The target is a DUF3791 domain-containing protein from Adlercreutzia: MIDAPISPDILEETLKRNQDTEIVTLLAERLNIDAEEALRIYYSSRLAEQINEGAYGIQYMDPVYLVEDLLENEPEVAARPM

The starting antibody Fv, numbered sequentially along each chain: VH: EVQLQQPGPVLVKPGASVRMSCKASGYTSTNQLMNWVKQSHGKSLEWIGIIDFGREYTKYNQKFKGKATLTVDTSSSTAYMELNSLTSEDSAVYYCTRIFYGFRGLIVDAYWGQGTSVTVSS VL: DVVLTQTPLSLPVNIGDQASISCKSTKSSNELSGIDFLDWYLQKPGQSPQLLIYLASNLESGVPDRFSGSGSGTDFTLKISRVEAEDLGVYYCFQGTDDPTFGSGTKLEIK

This is the structural model for those sequences.
């Protein structure tokens, strides 16, 4: 039973974590890699830091757009380290 | 080029509501966020809130919860803000603004409407 | 709640002077990321605000190089090496995080 109002802070955190999950899923699909590697790539990115801070409303943006932007703007993160 | 069109000045009576528009043009990205900002005469800028055209999620500055309501019409690329229960303290210029953020390049760009002046008078 | 305090509130100058404006935040935006989500706007008389500097130190396209931004964490500075008449107006810092906040404003005006 969900009758109590959801705290604004809890809602915001939930939106950010949902965004994280969607991006990792899309990265795994886009790069044809498993979830563990996609997770590693994502949490090494500047995008993950920006979502955590809610930079300019990024937590509300379409995750498809964010993955495309990450791959275009952070190509070094998507490349495997030596 | 992004353009944000806002209506001209409005005069309203205390206790009434006003709904103002912000029509966006010249932009085709699916990343469509709209911020609203209040500027009282001779005072600083205050962030009111943000709304996403795509998912229609909103966040309000706590100071403006219950006062302002943000909505969008995605078919016309228009954002709306409604202010209720107007008092003289609501007399201000209200801007809509879009702030774009490029993540790898760490690039920020911002587009502002010309503002809608709201005057609340008895 | 995040508060951005600017000093001075009013800065009278002569054309050609150097100007320096401070912005102090009650909360850092870079504790986890190292990225300062702090921008500077200029609002000239009768106009909407315009972006000058983004992410603490980056000049927006078309902004003259006499403008510079510096600082990190909670303390930021905007400098104008040689003030020109077109630089007059009110300067605002802005923190573009999940608690978006404008500074108190600094009016740059002729002595």
């Amino acid at each position: 039973m969900i009758d109590a109002p959801i705290s604004p802070d809890i809602l915001e955190e939930t939106l950010k974590r949902n965004q994280d999950t969607e991006i990792v899923t899309l990265l795994a699909e886009r790069l044809n890699i498993d979830a563990e590697e996609a997770l590693r790539i994502y949490y090494s990115s500047r995008l993950a830091e920006q979502i955590n801070e809610g930079a300019y409303g990024i937590q509300y943006m379409d995750p498809v757009y964010l993955v495309e932007d990450l791959l275009e703007n952070e190509p070094e993160v998507a490349a495997r380290p030596m | 080029e992004v353009q944000l069109q806002q209506p001209g000045p409005v005069l309203v009576k205390p206790g009434a509501s006003v709904r103002m528009s912000c029509k966006a043009s010249g932009y085709t990205s699916t990343n469509q966020l709209m911020n609203w900002v209040k500027q009282s005469h001779g005072k600083s800028l205050e962030w009111i809130g943000i709304i996403d055209f795509g998912r229609e999620y909103t966040k309000y500055n706590q100071k403006f919860k219950g006062k302002a309501t943000l909505t969008v019409d995605t078919s016309s690329s228009t954002a709306y803000m409604e202010l209720n229960s107007l008092t003289s303290e609501d007399s201000a210029v209200y801007y809509c603004t879009r702030i774009f953020y490029g993540f790898r390049g760490l690039i920020v760009d911002a587009y502002w409407g010309q503002g809608t002046s709201v005057t609340v008078s008895s | 709640d995040v508060v951005l305090t600017q000093t001075p509130l009013s800065l009278p100058v002569n054309i050609g002077d150097q100007a320096s404006i401070s912005c102090k935040s009650t909360k850092s935006s870079n504790e986890l990321s190292g990225i300062d989500f702090l921008d500077w706007y200029l609002q000239k008389p009768g106009q909407s605000p315009q972006l000058l500097i983004y992410l603490a130190s980056n000049l927006e396209s078309g902004v003259p190089d006499r403008f510079s931004g510096s600082g990190s964490g909670t303390d930021f500075t905007l400098k104008i090496s040689r003030v020109e008449a077109e630089d007059l107006g009110v300067y605002y810092c802005f923190q573009g995080t999940d608690d978006p906040t404008f500074g108190s404003g600094t009016k740059l005006e002729i002595k």

All structures and binding outcomes here are computed predictions, not measurements.

## Round 1

Predicted binding after light-chain Glu31Ile deteriorates sharply. Glu31, in CDR-L1, has no stable target contact, yet the variant cannot be placed reliably, so the contacts leave this loss unexplained. The starting design remains the parent, the design on which each round builds.

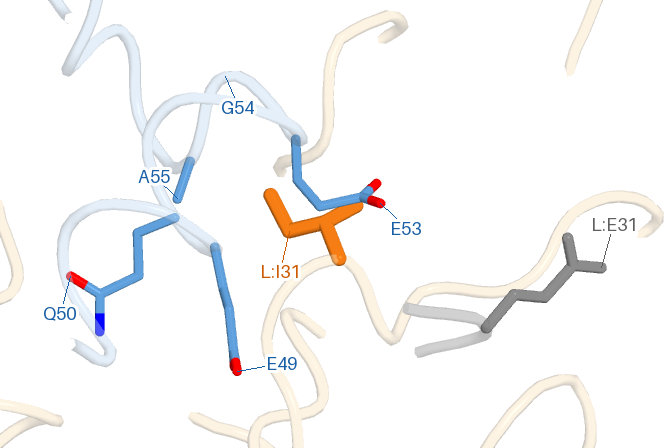
Light-chain Glu31Ile is overlaid on the parent's pose near target Glu49 and Glu53, with the old side chain gray, the new one orange and target residues blue. The close-ups each come from a single predicted structure, whose polar contacts are dashed; the text follows the consensus of the predictions, so the two can differ.

## Round 2

With heavy-chain Tyr57Val and Tyr101Phe, the binder's hold is predicted to tighten. Val57 in CDR-H2 keeps target Tyr60 but gives up Leu15. Phe101 in CDR-H3 stays against target Tyr56 but loses contact with Ala55 and the hydrogen bond to Gln50. These losses do not explain the gain, and neither substitution is tested alone. Both carry forward.

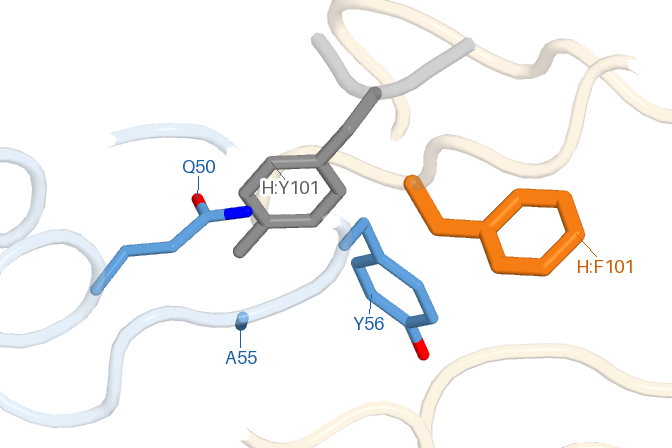
Heavy-chain Tyr101Phe appears with target Gln50, Ala55 and Tyr56.

## Round 3

For heavy-chain Phe103Asp with light-chain Asp98Tyr, the computed verdict is strongly unfavorable. No dependable binding geometry emerges. In the parent, Phe103 rests against target Leu47, and Asp98 in CDR-L3 forms a salt bridge with target Lys16. Putting a charge beside leucine or removing that bridge could each be costly.

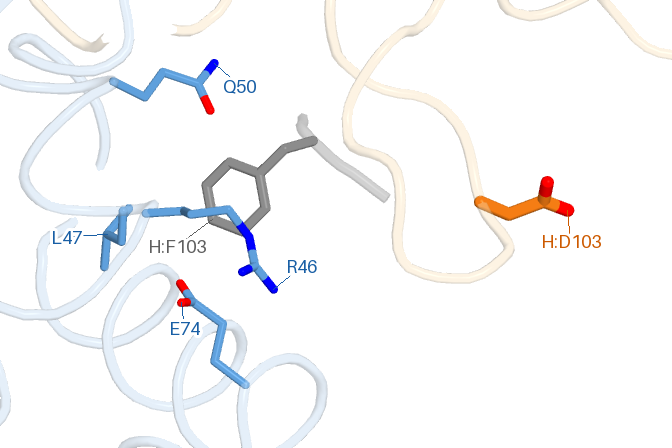
Heavy-chain Phe103Asp is overlaid on the parent's pose near target Leu47 and Glu74.

## Round 4

For the variant with heavy-chain Arg104Lys and light-chain Phe37Val and Asp39Thr, predicted affinity declines steeply. Its placement is uncertain. Arg104 only grazes the target, whereas Phe37 covers target Glu53, Ala55 and Tyr56, and Asp39 hydrogen-bonds to Tyr56. Disturbing the surroundings of that tyrosine is the likelier cause.

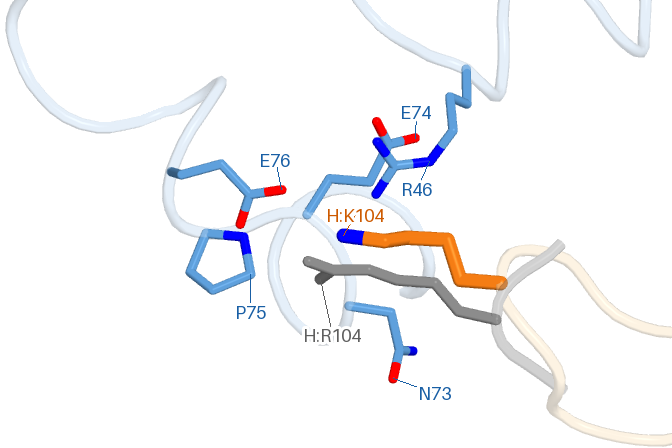
Heavy-chain Arg104Lys is overlaid on the parent's pose near target Arg46 and Asn73.

## Round 5

Modelled binding after heavy-chain Arg55Glu and Leu106Ile with light-chain Asp98Thr deteriorates greatly. No trustworthy complex results. The parent's Arg55 pairs with target Glu22, so glutamate would turn attraction into repulsion, while Thr98 cannot keep the salt bridge to target Lys16. Leu106 has no steady contact.

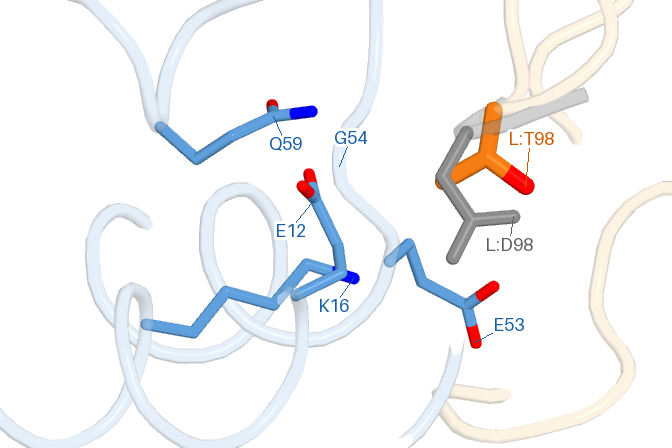
Light-chain Asp98Thr appears with target Glu12, Lys16 and Glu53.

## Round 6

Provided light-chain Gly96Ala is present, the hold is expected to loosen. The backbone hydrogen bond to target Tyr56 survives and alanine now touches that residue, but light-chain Phe94 loses contact with it. Even a methyl group seems to crowd this site.

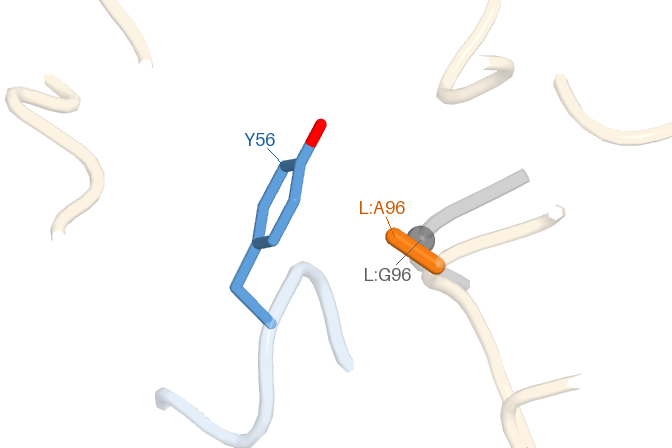
Light-chain Gly96Ala appears with target Tyr56.

## Round 7

For heavy-chain Leu106Ile with light-chain Asp98Thr, the predicted verdict is unfavorable. Position 106 stays clear of the target. Thr98 escapes the like charge of target Glu12 but trades the Lys16 salt bridge for a hydrogen bond, plausibly a poor exchange. Round 5 differs only by heavy-chain Arg55Glu, so its deeper loss points to that charge reversal.

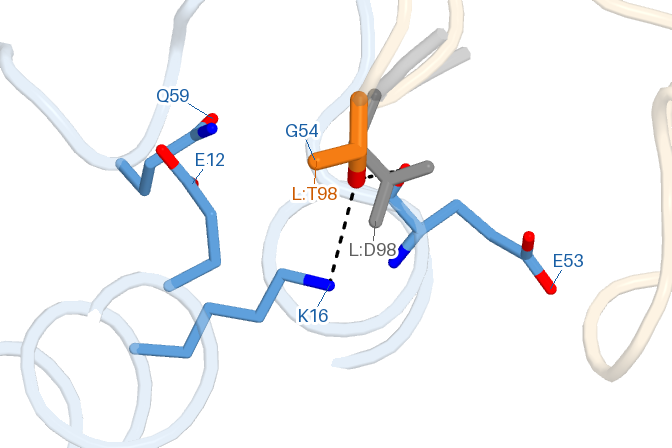
Light-chain Asp98Thr appears with target Glu12, Lys16 and Glu53.

## Round 8

With heavy-chain Thr30Asn and light-chain Ser33Ala, computed affinity declines. Asn30 reaches target Tyr65 and Ala33 meets target Glu49, but light-chain positions 32 and 33 both lose backbone hydrogen bonds to target Glu53. Those bonds may be worth more than the new packing.

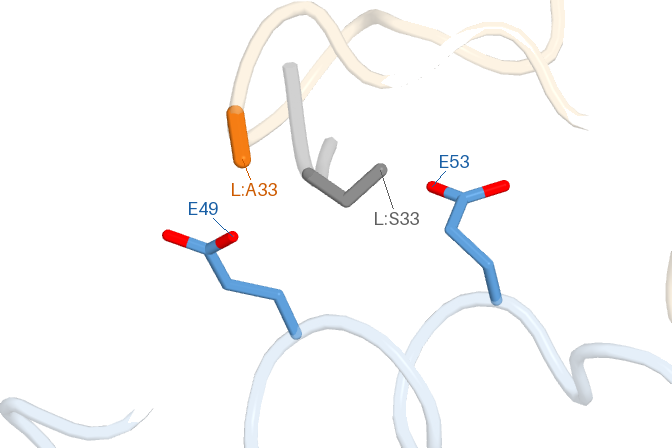
Light-chain Ser33Ala appears with target Glu49 and Glu53.

## Round 9

Predicted binding after heavy-chain Ile99Lys and Phe101Asn with light-chain Phe37Leu deteriorates severely. The variant finds no convincing position. All three original side chains lie against target Tyr56, and charged, polar or smaller replacements probably dismantle its nonpolar enclosure.

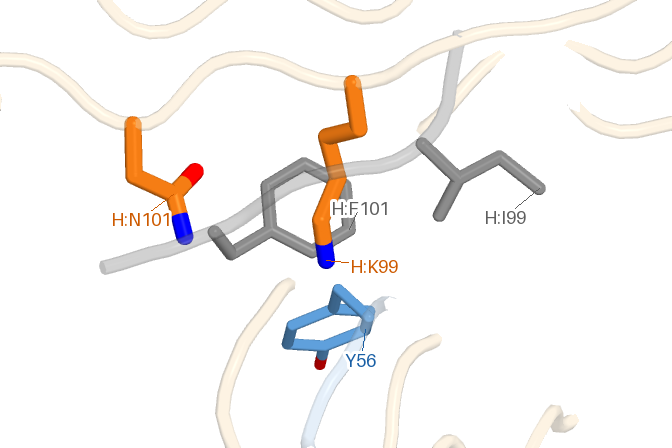
Heavy-chain Phe101Asn and Ile99Lys are overlaid on the parent's pose beside target Tyr56.

## Round 10

With heavy-chain Phe101Trp and light-chain Asp98Pro, the modelled hold loosens greatly. Trp101 reaches beyond target Tyr56 to Gln50 and Ala55, though light-chain Leu55 loses Tyr56. Pro98, lacking both charge and a backbone NH, gives up the salt bridge to target Lys16 and the backbone bond to Glu53. Either substitution could be responsible.

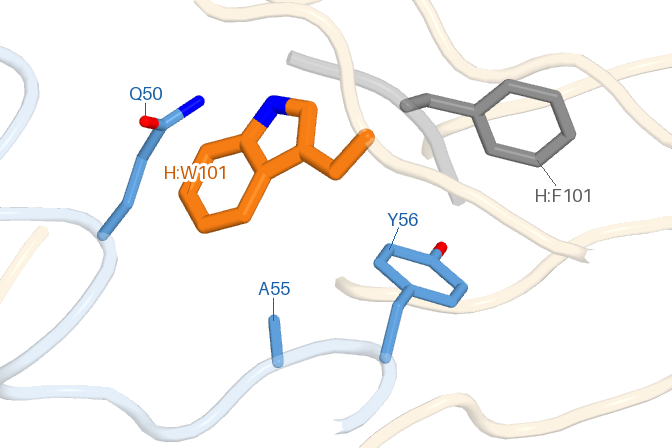
Heavy-chain Phe101Trp appears with target Gln50, Ala55 and Tyr56.

## Round 11

For heavy-chain Phe103Glu with light-chain Gly96Glu, the computed verdict is strongly unfavorable. The binding mode is unresolved. Position 103 again brings an acid toward target Leu47 and its acidic surroundings, while glutamate at 96 probably crowds target Tyr56 more than alanine does.

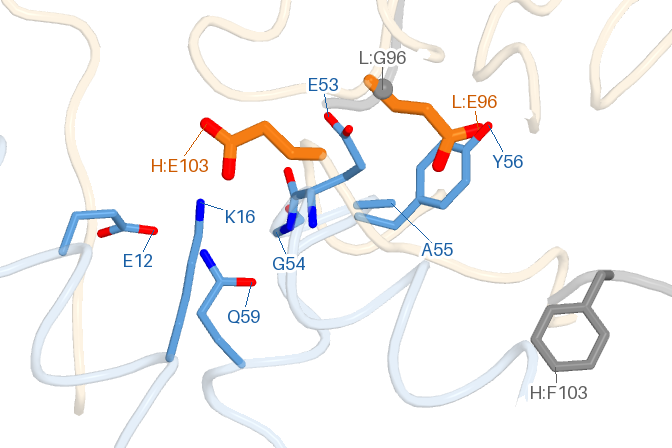
Heavy-chain Phe103Glu and light-chain Gly96Glu are overlaid on the parent's pose, with target Glu53 and Tyr56 among the residues drawn.

## Round 12

For the heavy-chain Phe103Arg variant, predicted affinity improves. The contact with target Leu47 gives way to a mere brush with Asn73, which explains little. A positive charge may suit nearby target Asp69 and Glu74, consistent with the losses in variants carrying an acid here. Arg103 joins the parent.

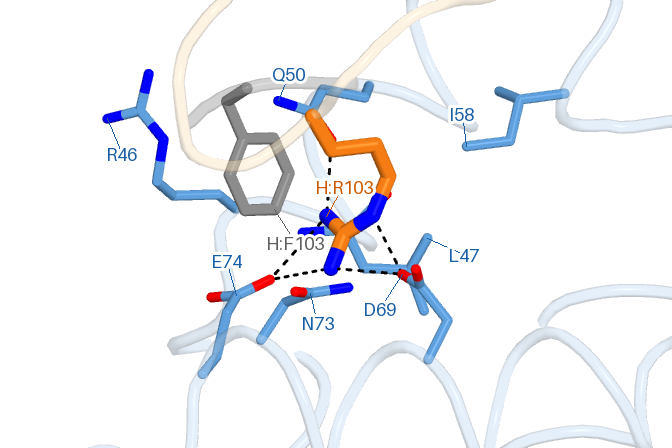
Heavy-chain Phe103Arg appears with target Leu47, Asp69, Asn73 and Glu74.

## Round 13

Modelled binding after heavy-chain Thr30Pro and Gly54Ser with light-chain Phe37Tyr remains comparable. Pro30 makes no steady contact, Ser54 skims target Asp62, and Tyr37 covers target Glu53, Ala55 and Tyr56 just as phenylalanine does. Light-chain Asp98 gains a backbone bond to target Gly54, while heavy-chain Phe101 loses target Ala55. The parent is unchanged.

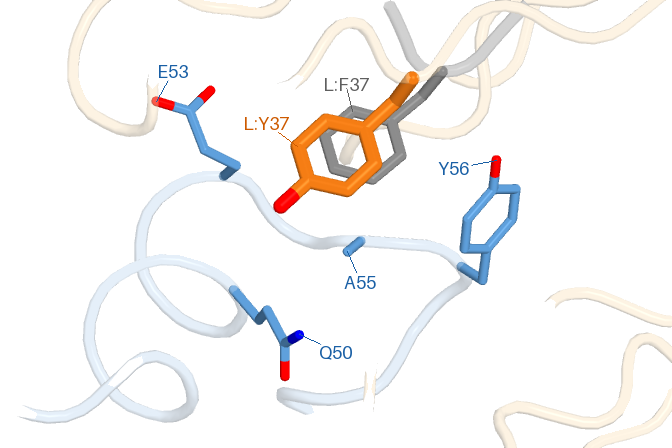
Light-chain Phe37Tyr appears with target Glu53, Ala55 and Tyr56.

## Round 14

Provided heavy-chain Asn31Ser and Asp52Glu and light-chain Phe37Tyr are present, the hold is predicted to tighten. Where Asn31 has no steady contact in the parent, Ser31 hydrogen-bonds to the backbone of target Asp62 and meets Tyr65. Glu52 stays against target Tyr60, though near the like charge of Asp62. This time Tyr37 also hydrogen-bonds to target Glu53. The new bonds plausibly help, but no single substitution can be credited. All three carry forward.

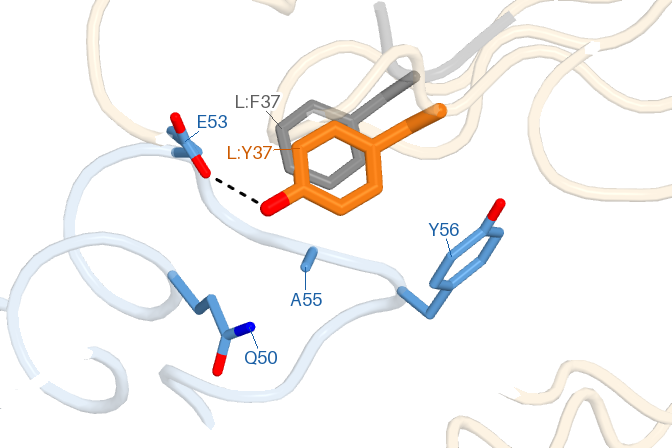
Light-chain Phe37Tyr appears with target Gln50, Glu53, Ala55 and Tyr56.

## Round 15

For light-chain Tyr37Trp with Asp39Lys, the predicted verdict is strongly unfavorable. The complex cannot be modelled with confidence. Tryptophan lacks the hydroxyl that bonds to target Glu53, and lysine replaces the hydrogen-bond acceptor beside target Tyr56 with a long, positive side chain.

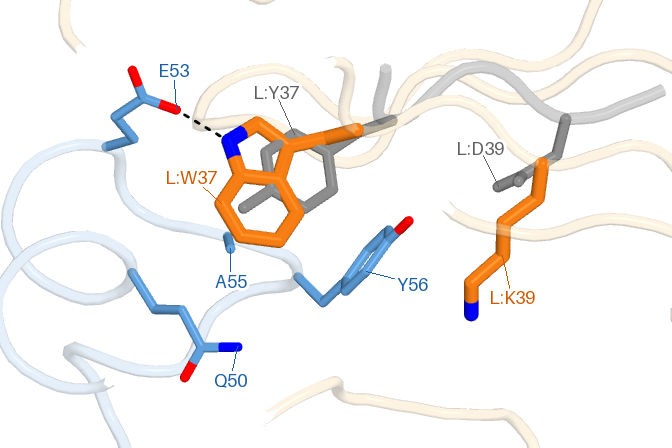
Light-chain Tyr37Trp and Asp39Lys appear with target Glu53, Ala55 and Tyr56.

## Round 16

For the light-chain Asp39Ala variant, computed affinity declines sharply. Alanine cannot make the hydrogen bond to target Tyr56 and scarcely reaches it. Light-chain Leu55 also loses Tyr56, and new hydrogen bonds elsewhere do not compensate. This lone substitution suggests that Asp39 anchors the tyrosine, which fits the losses in the earlier variants replacing it.

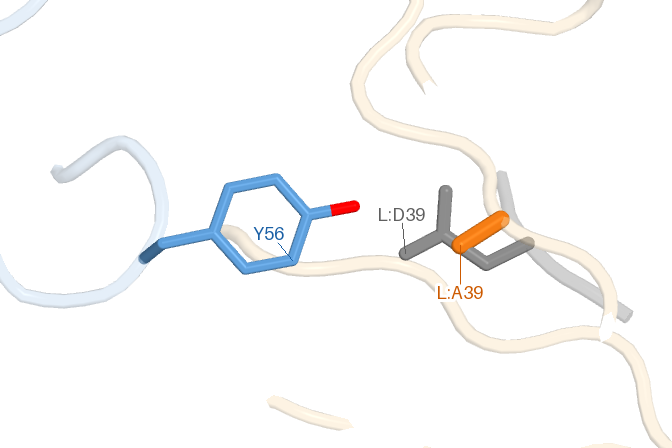
Light-chain Asp39Ala appears with target Tyr56.

## Round 17

Predicted binding after light-chain Tyr37Met and Asp39Phe deteriorates greatly. No credible arrangement is found. Methionine removes the ring and hydroxyl facing target Glu53, and phenylalanine adds bulk where aspartate hydrogen-bonds to target Tyr56.

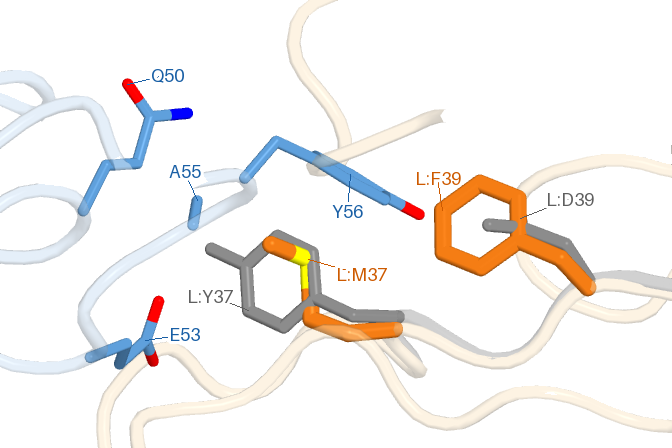
Light-chain Tyr37Met and Asp39Phe are overlaid on the parent's pose near target Glu53 and Tyr56.

## The resulting design

The best design comes from round 14 and is predicted to bind far better than the start, with a confidently modelled interface. It carries heavy-chain Asn31Ser, Asp52Glu, Tyr57Val, Tyr101Phe and Phe103Arg, plus light-chain Phe37Tyr.

Its sequence is: VH: EVQLQQPGPVLVKPGASVRMSCKASGYTSTSQLMNWVKQSHGKSLEWIGIIEFGREVTKYNQKFKGKATLTVDTSSSTAYMELNSLTSEDSAVYYCTRIFFGRRGLIVDAYWGQGTSVTVSS VL: DVVLTQTPLSLPVNIGDQASISCKSTKSSNELSGIDYLDWYLQKPGQSPQLLIYLASNLESGVPDRFSGSGSGTDFTLKISRVEAEDLGVYYCFQGTDDPTFGSGTKLEIK

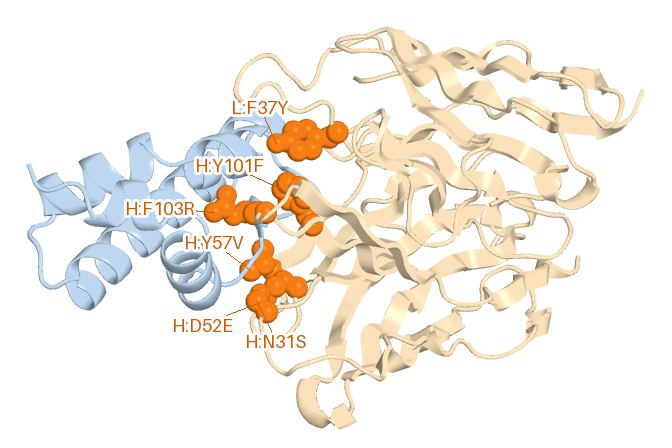
The whole final complex has the target pale blue, the binder pale orange and the side chains that differ from the start as orange spheres.

## What the target wants

Above all, the predictions favor a snug enclosure for target Tyr56. Its walls are the nonpolar heavy-chain Ile99, Phe101 and Val108 and light-chain Leu55 and Phe94, with a phenylalanine or tyrosine ring at light-chain 37. Light-chain Asp39 supplies a side-chain hydrogen bond, and Gly96 supplies a backbone bond without taking up room. A second patch, around target Tyr60, takes heavy-chain Leu33, Ile50 and Val57, with Glu52 alongside and Ser31 reaching target Asp62 and Tyr65.

Around these patches, the predictions favor complementary charges and hydrogen bonds. In the final model, heavy-chain Arg103 forms salt bridges with target Asp69 and Glu74, heavy-chain Lys59 with target Glu12, and light-chain Asp98 with target Lys16. Light-chain Ser33 and Tyr37 hydrogen-bond to target Glu53. Heavy-chain Arg55 lies against target Asp62 and Pro63.

The predictions argue against replacing light-chain Asp39, enlarging light-chain Gly96 or making heavy-chain 55 acidic. With less certainty, because these changes come in combinations, they also disfavor an acid at heavy-chain 103, loss of the charge at light-chain 98, and polar or smaller replacements in the walls around target Tyr56.